The target is an SCP2 domain-containing protein from Thermoprotei, possibly a single domain of it.

Target sequence: MVSLDLMKNIVEQANKNLSLKNELKGSPRIFQFKLEGEKPFYVAIKEDGSLELKEGEHSTPTATLSAKDEVMKDIIEGRLDGVQAFFRGQLKISGDVFAVQKLNTILSRLRK

Starting nanobody binder, numbered sequentially: EVQLVESGGGLVQAGGSLRLSCVASGITIRDNVLAWYRQPPGNERDWVATIGRDAESYADSVKGRFTVSRDNAKNTLYLQMNSLEPEDTATYYCWDFRHNIWGQGTLVTVSS

Computed backbone of the complex, before any changes:
Amino acid sequence: MVSLDLMKNIVEQANKNLSLKNELKGSPRIFQFKLEGEKPFYVAIKEDGSLELKEGEHSTPTATLSAKDEVMKDIIEGRLDGVQAFFRGQLKISGDVFAVQKLNTILSRLRK
Amino acid sequence: EVQLVESGGGLVQAGGSLRLSCVASGITIRDNVLAWYRQPPGNERDWVATIGRDAESYADSVKGRFTVSRDNAKNTLYLQMNSLEPEDTATYYCWDFRHNIWGQGTLVTVSS
């Protein structure tokens, strides 16, 4: 199972979570994922707070997250702290780094 | 304690330049990720620029006009703003990723 598959499950669960959807309303964000050896994909938080995942690259992402697929899987599943991975150089983040906190909220809320 | 203090804001005519400073205390900014955000009157805080270990990144609206930099000896983050437009009018904040700390902001007003 690759990070794309894990994120598809997260997006499905997020869209069923009314509390999370209301929390995400009004602040659209696009998170681009670039993973070594895997196809890129992005997750969009839409104006209404719902999430959409699309394969490929978005032209104007809010932030871009780059890592080995195994590293990203560990971050998504909570085995590796994303901030620690970033300072170790295992995760690269460019763009609006503060906005990545919304992605962390999504992951921590739904990881169970 | 970690503090960030912005300065250098003021009134400037369109087409002009300003350099903002953000002085950090209680931390060393070397190896840290720092960013500039701005809040236009009546609007939410928008990302402007990020400086990290590897590279800088910029919002599309400021690319080519603004430059983020740091002076490790002075523990200071800078934002050089050139070719200012009235739409650049905002309170500018610096932000520290590691500690999730904001400065108090400095007001920039660009008149036509």

All structures and outcomes are computed predictions of binding, not measurements.

## Candidate 1

Gly52→Phe alters a CDR2 residue with no steady target contact in the starting binder, which is the initial reference. The mutation is predicted to diminish binding sharply and is discarded. No reliable pose emerges, so contacts cannot explain the loss.

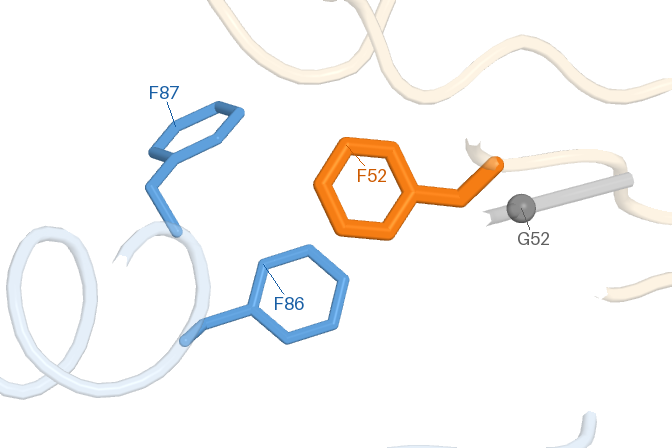
Gly52→Phe with target Phe86 and Phe87, showing the old side chain in gray, the new in orange and target residues in blue. Only one of the repeated predictions is pictured each time, with dashes for its possible hydrogen bonds; a bond that most other predictions lack is treated as absent in the text.

## Candidate 2

Asp54→Tyr/Ser57→Asp/Trp95→Leu spans CDR2 and CDR3. Asp54 has no stable contact, Ser57 hydrogen-bonds to the target's Gly95 backbone, and Trp95 lies against target Val97 and Phe98. This candidate scores far below the reference. Its pose is uncertain; losing the broad tryptophan ring may matter, but no mutation is isolated.

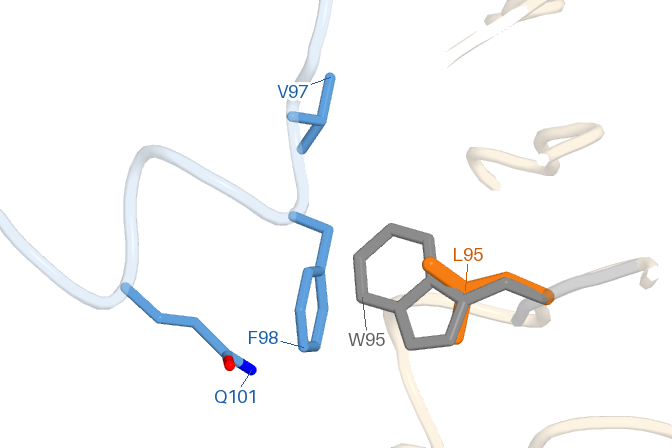
Trp95→Leu, laid onto the reference pose, with target Val97, Phe98 and Gln101.

## Candidate 3

Arg53→Gly removes a CDR2 side chain that only grazes target Phe87. The change is expected to hurt, and the reference stands. The complex cannot be modelled with confidence, and so faint a contact hardly explains the decline.

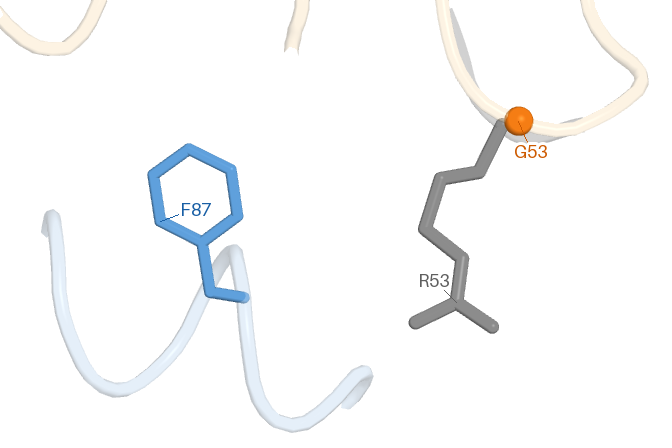
Arg53→Gly, laid onto the reference pose, with target Phe87.

## Candidate 4

In Thr50→Tyr/Trp95→Val/Asn100→Gln, the original CDR2 threonine hydrogen-bonds to the target's Gly95 backbone. In CDR3, Trp95 covers target Val97 and Phe98, and Asn100 hydrogen-bonds to target Gln101. The set is predicted to destabilize the complex and is dropped. Without a dependable pose, lost packing and disturbed hydrogen bonds both remain possible causes.

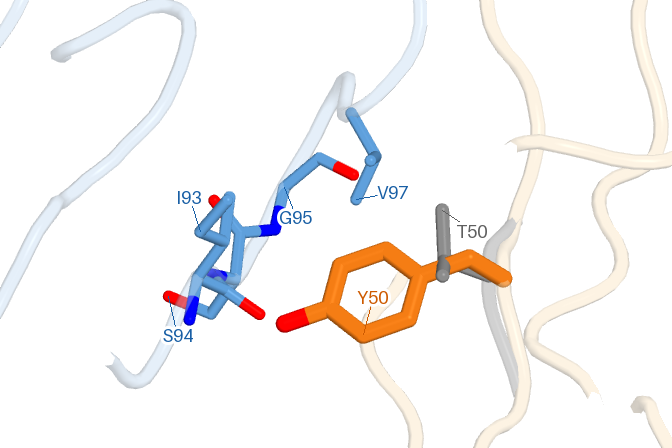
Thr50→Tyr, laid onto the reference pose, with target Ile93, Ser94, Gly95 and Val97.

## Candidate 5

Thr50→Pro replaces only the threonine bonded to the target's Gly95 backbone. It scores below the reference and is not kept. No clear pose results; proline cannot donate a hydrogen bond and may also distort the binder's strand.

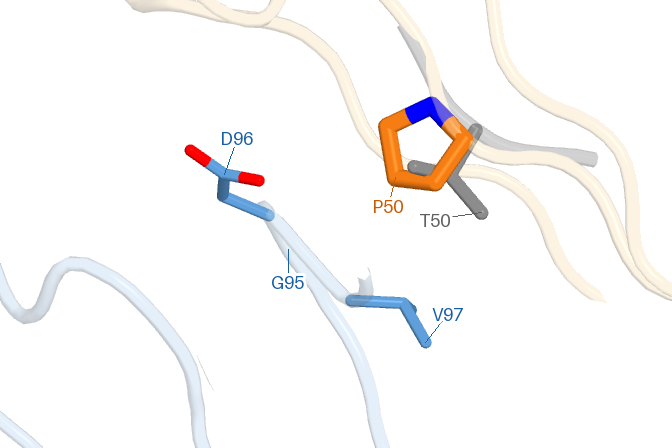
Thr50→Pro, laid onto the reference pose, with target Gly95, Asp96 and Val97.

## Candidate 6

Asp54→Leu/Phe97→Val/Asn100→Pro changes the noncontacting Asp54, the asparagine bonded to target Gln101, and CDR3 Phe97, which nestles among target Val83, Phe86, Phe87 and Val97. Together they are predicted to diminish binding, leaving the reference unchanged. The pose is unresolved. Valine may be too short for this hydrophobic patch, though the other mutations could contribute.

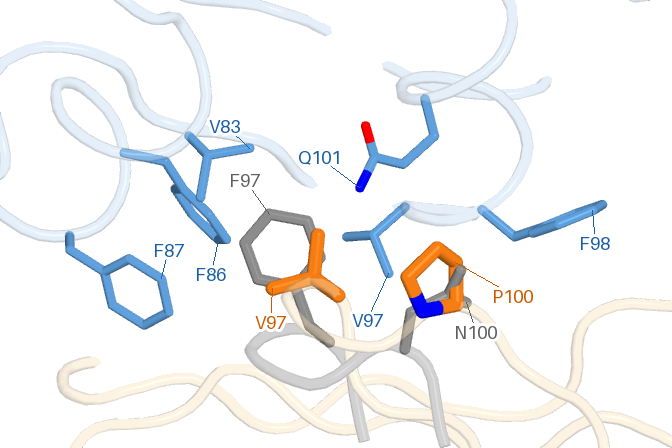
Phe97→Val/Asn100→Pro with target Val83, Phe86, Phe87, Val97, Phe98 and Gln101.

## Candidate 7

Val33→Leu lengthens a CDR1 side chain that rests against target Phe86. It is predicted to boost binding greatly, and the candidate becomes the reference. Leu33 retains Phe86 and reaches target Ile93 and Val97, while binder Phe97 also gains Ile93. The longer side chain probably fills hydrophobic space that valine leaves open.

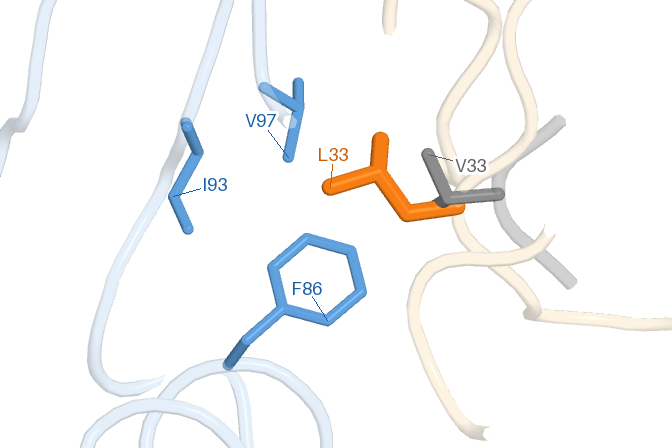
Val33→Leu with target Phe86, Ile93 and Val97.

## Candidate 8

Ile29→Val/Gly52→Phe/Glu56→Pro changes one CDR1 and two CDR2 residues, none in steady contact with the target. The combination is predicted to stabilize the complex and is carried forward as the reference.

Phe52 now lies against target Phe86 and Phe87, while Val29 and Pro56 make no lasting contact. Framework Glu44 gains a hydrogen bond to target Ser27. Binder Leu33 loses target Ile93, and binder Trp47 and Thr50 lose their bonds to the target's Gly95 backbone. Aromatic packing plausibly outweighs these losses. However, Gly52→Phe alone fared badly in the starting binder, so any benefit seems to depend on Leu33 or the accompanying mutations.

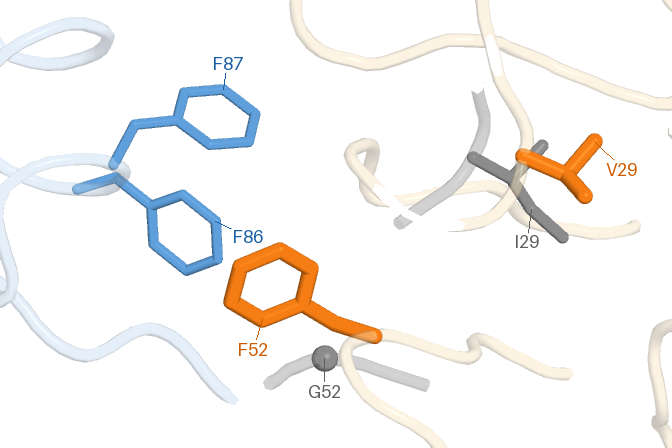
Gly52→Phe/Ile29→Val with target Phe86 and Phe87.

## Candidate 9

Phe52→Ile/Phe97→Tyr/Asn100→Trp replaces both binder phenylalanines that meet target Phe86 and Phe87, along with an asparagine now just brushing target Phe98. The candidate scores far below the reference and is set aside. It adopts a different pose, with Ile52 on target Val83 and Phe98, Tyr97 retaining only Phe86 and Val97, and Trp100 making no steady contact. Disrupted aromatic packing is a likely cause.

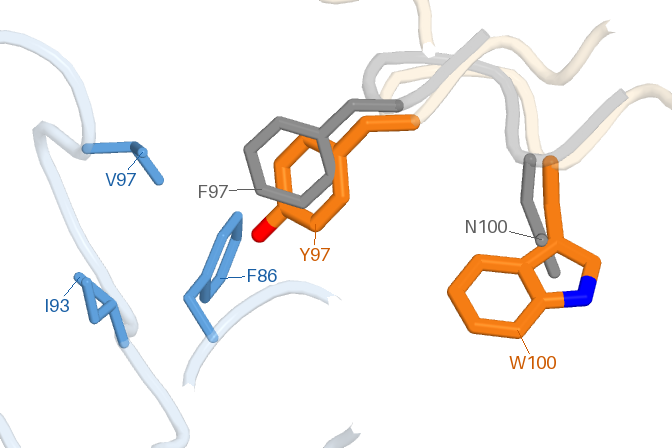
Phe97→Tyr/Asn100→Trp with target Phe86, Ile93 and Val97, the old binder laid onto the new pose.

## Candidate 10

Phe97→Tyr adds a hydroxyl to the ring seated among target Val83, Phe86, Phe87 and Val97. Alone, it is expected to hurt badly, and Phe97 stays. The pose shifts, and the tyrosine loses Val83 and Phe87. This nonpolar site apparently accommodates the hydroxyl poorly, which could also account for much of the previous candidate's decline.

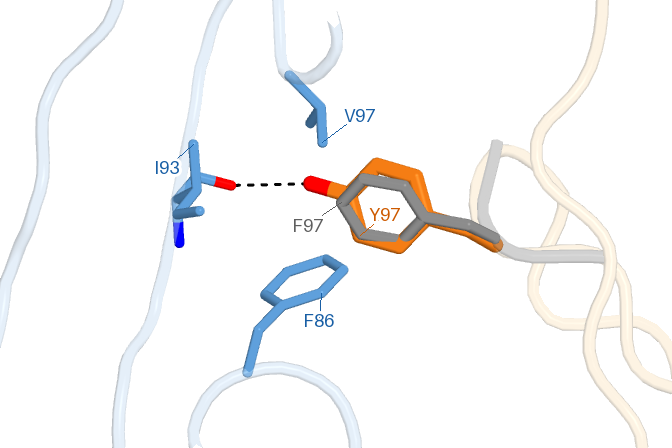
Phe97→Tyr with target Phe86, Ile93 and Val97, the old binder laid onto the new pose.

## Candidate 11

Asn32→Ser/Pro56→Ile/Phe97→Leu alters the same phenylalanine, the noncontacting Pro56, and a CDR1 asparagine that skims target Phe87. The set is predicted to diminish binding and is not adopted. Leu97 holds target Phe86, Phe87 and Val97 but not Val83, and neither Ser32 nor Ile56 makes steady contact. Binder Trp47 and Thr50 regain their bonds to the target's Gly95 backbone, evidently without offsetting the cost.

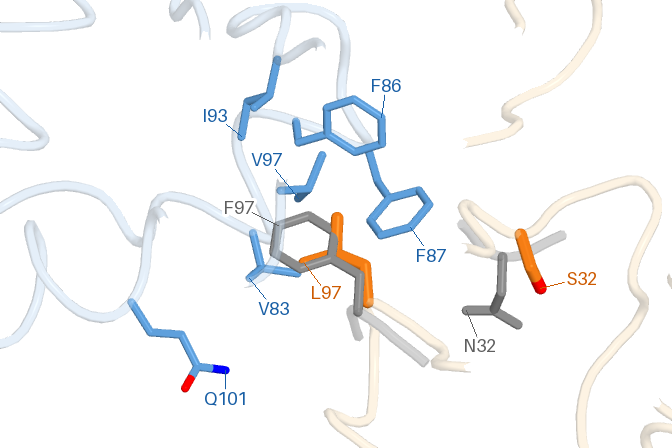
Phe97→Leu/Asn32→Ser with target Val83, Phe86, Phe87, Ile93, Val97 and Gln101.

## Candidate 12

Phe97→Leu is next made alone, replacing the ring that contacts target Val83, Phe86, Phe87 and Val97. The candidate scores about level with the reference, which is retained. Leucine preserves all these contacts, suggesting that hydrophobic fit matters more here than aromaticity. The previous loss therefore probably involves Asn32→Ser or Pro56→Ile, separately or in combination with other changes in that set.

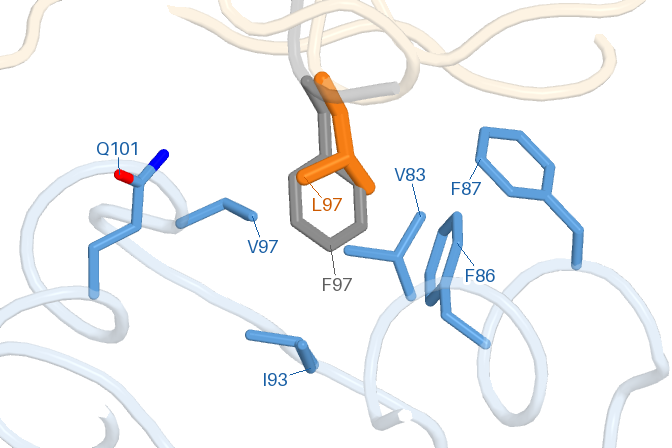
Phe97→Leu with target Val83, Phe86, Phe87, Ile93, Val97 and Gln101.

## Candidate 13

Thr50→Tyr/Trp95→Tyr/Asn100→Phe places aromatic rings where Thr50 grazes target Gly95, Trp95 covers target Val97 and Phe98, and Asn100 brushes Phe98. The mutations are predicted to destabilize the complex and are discarded. Yet Tyr50 hydrogen-bonds to the target's Ile93 backbone, Tyr95 keeps the tryptophan's partners, Phe100 meets target Val83 and Gln101, and binder Phe97 gains Ile93. These contacts do not explain the decline.

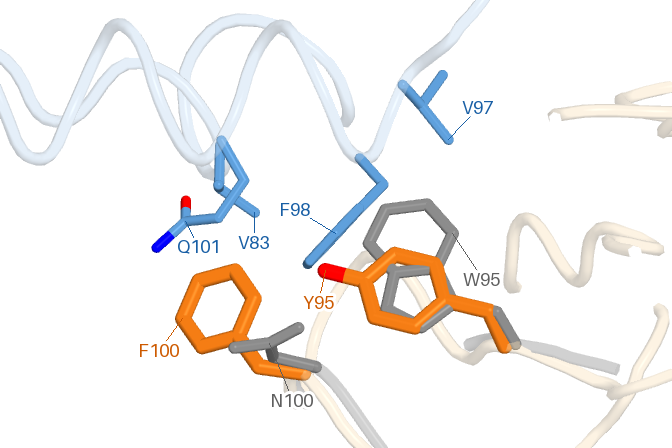
Trp95→Tyr/Asn100→Phe with target Val83, Val97, Phe98 and Gln101.

## Candidate 14

Asp31→Lys/Arg53→Val/Arg98→Tyr changes residues around target Phe87. Asp31 in CDR1 and Arg53 touch it lightly, while Arg98 in CDR3 lies against it. The set is expected to hurt severely, so the reference holds. No trustworthy pose is found. Arginine can stack on aromatic rings, and losing that arrangement may contribute, as may the altered charges.

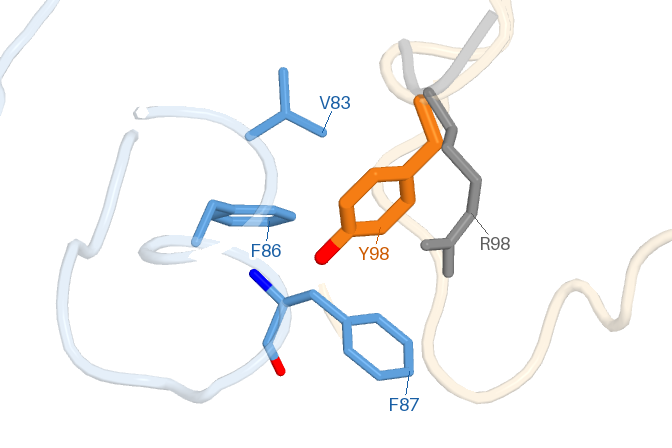
Arg98→Tyr with target Val83, Phe86 and Phe87.

## Candidate 15

Phe97→Ile puts an isomer of leucine in place of the ring among target Val83, Phe86, Phe87 and Val97. It scores far below the reference and is dropped. The pose is uncertain. Since leucine is tolerated, shape is the likely problem: isoleucine branches next to the backbone, which may limit its reach or strain CDR3.

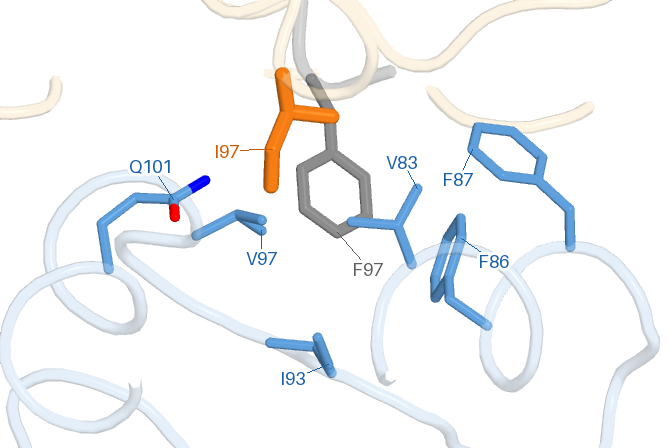
Phe97→Ile, laid onto the reference pose, with target Val83, Phe86, Phe87, Ile93, Val97 and Gln101.

## Candidate 16

Leu33→Ile/Trp95→Leu/Phe97→Asn replaces binder residues that converge on target Val97 and also cover Phe86 and Phe98. A large destabilization of the complex is predicted, and none of the mutations is kept. No reliable pose remains. A polar asparagine and reduced bulk probably suit this hydrophobic surface poorly, though their effects cannot be separated.

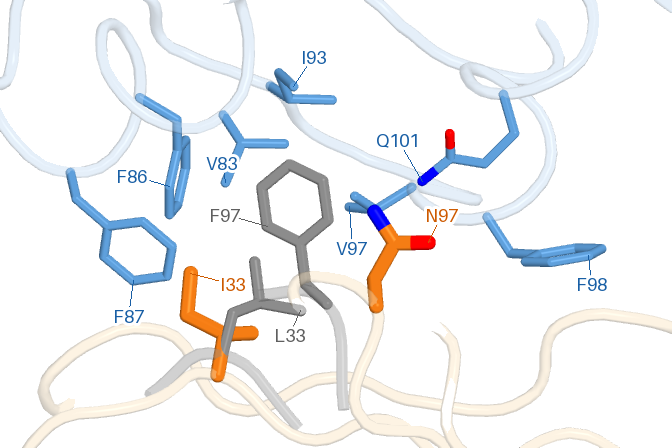
Phe97→Asn/Leu33→Ile, laid onto the reference pose, with target Val83, Phe86, Phe87, Val97 and Phe98.

## Candidate 17

Phe52→Tyr/Phe97→Pro/Arg98→Lys changes binder residues that all rest on target Phe87, with both phenylalanines also meeting Phe86. The combination is predicted to diminish binding steeply, and the reference is unchanged. The binder cannot be placed with confidence. Proline may underfill the site and reshape CDR3, but the other mutations are not tested alone.

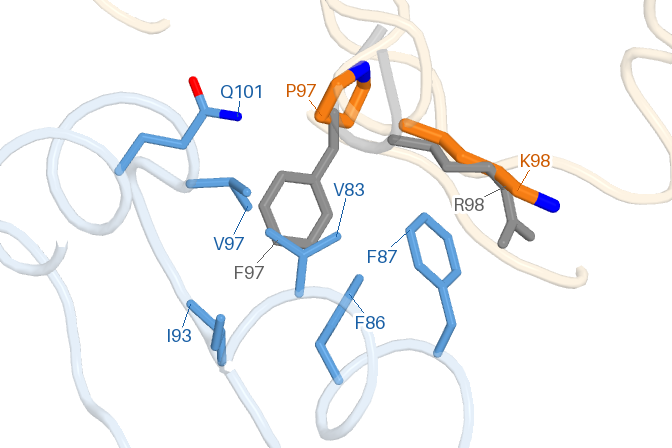
Phe97→Pro/Arg98→Lys with target Val83, Phe86, Phe87, Ile93, Val97 and Gln101.

## What the predictions favor

The best design is candidate 8, carrying Ile29→Val/Val33→Leu/Gly52→Phe/Glu56→Pro. It scores far above the starting binder and has a confidently modelled interface.

Final sequence: EVQLVESGGGLVQAGGSLRLSCVASGITVRDNLLAWYRQPPGNERDWVATIFRDAPSYADSVKGRFTVSRDNAKNTLYLQMNSLEPEDTATYYCWDFRHNIWGQGTLVTVSS

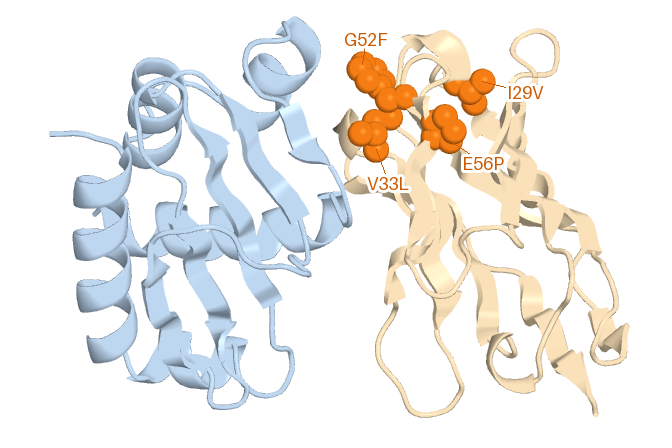
The final complex, with the target in pale blue, the binder in pale orange and side chains that differ from the start as orange spheres.

The predictions favor well-fitted nonpolar side chains over the target's helical Val83, Phe86, Phe87, Val97 and Phe98. Binder position 33 prefers leucine to valine, and position 97 accepts phenylalanine or leucine. Phe52 adds aromatic packing on target Phe86 and Phe87, but appears useful only in a suitable surrounding sequence. Binder Trp95 and Trp102 cover target Phe98, and Arg98 lies against Phe87. Every candidate replacing Trp95 or Arg98 scores lower, though always with other mutations present.

The framework supplies the modelled polar contacts, none tested by mutation. Binder Tyr37 hydrogen-bonds to target Asp96 and the Phe98 backbone, and Glu44 bonds to target Ser27 and forms a salt bridge with Arg29. Binder Trp47 rests on the target's Gly95–Asp96 loop.

The predictions argue against tyrosine or isoleucine at binder position 97 and, less directly, against small or polar residues there. Proline at 50 and glycine at 53 are also disfavored in the starting binder. Extra contacts alone do not ensure better predicted binding; fit to the hydrophobic patch appears to matter most.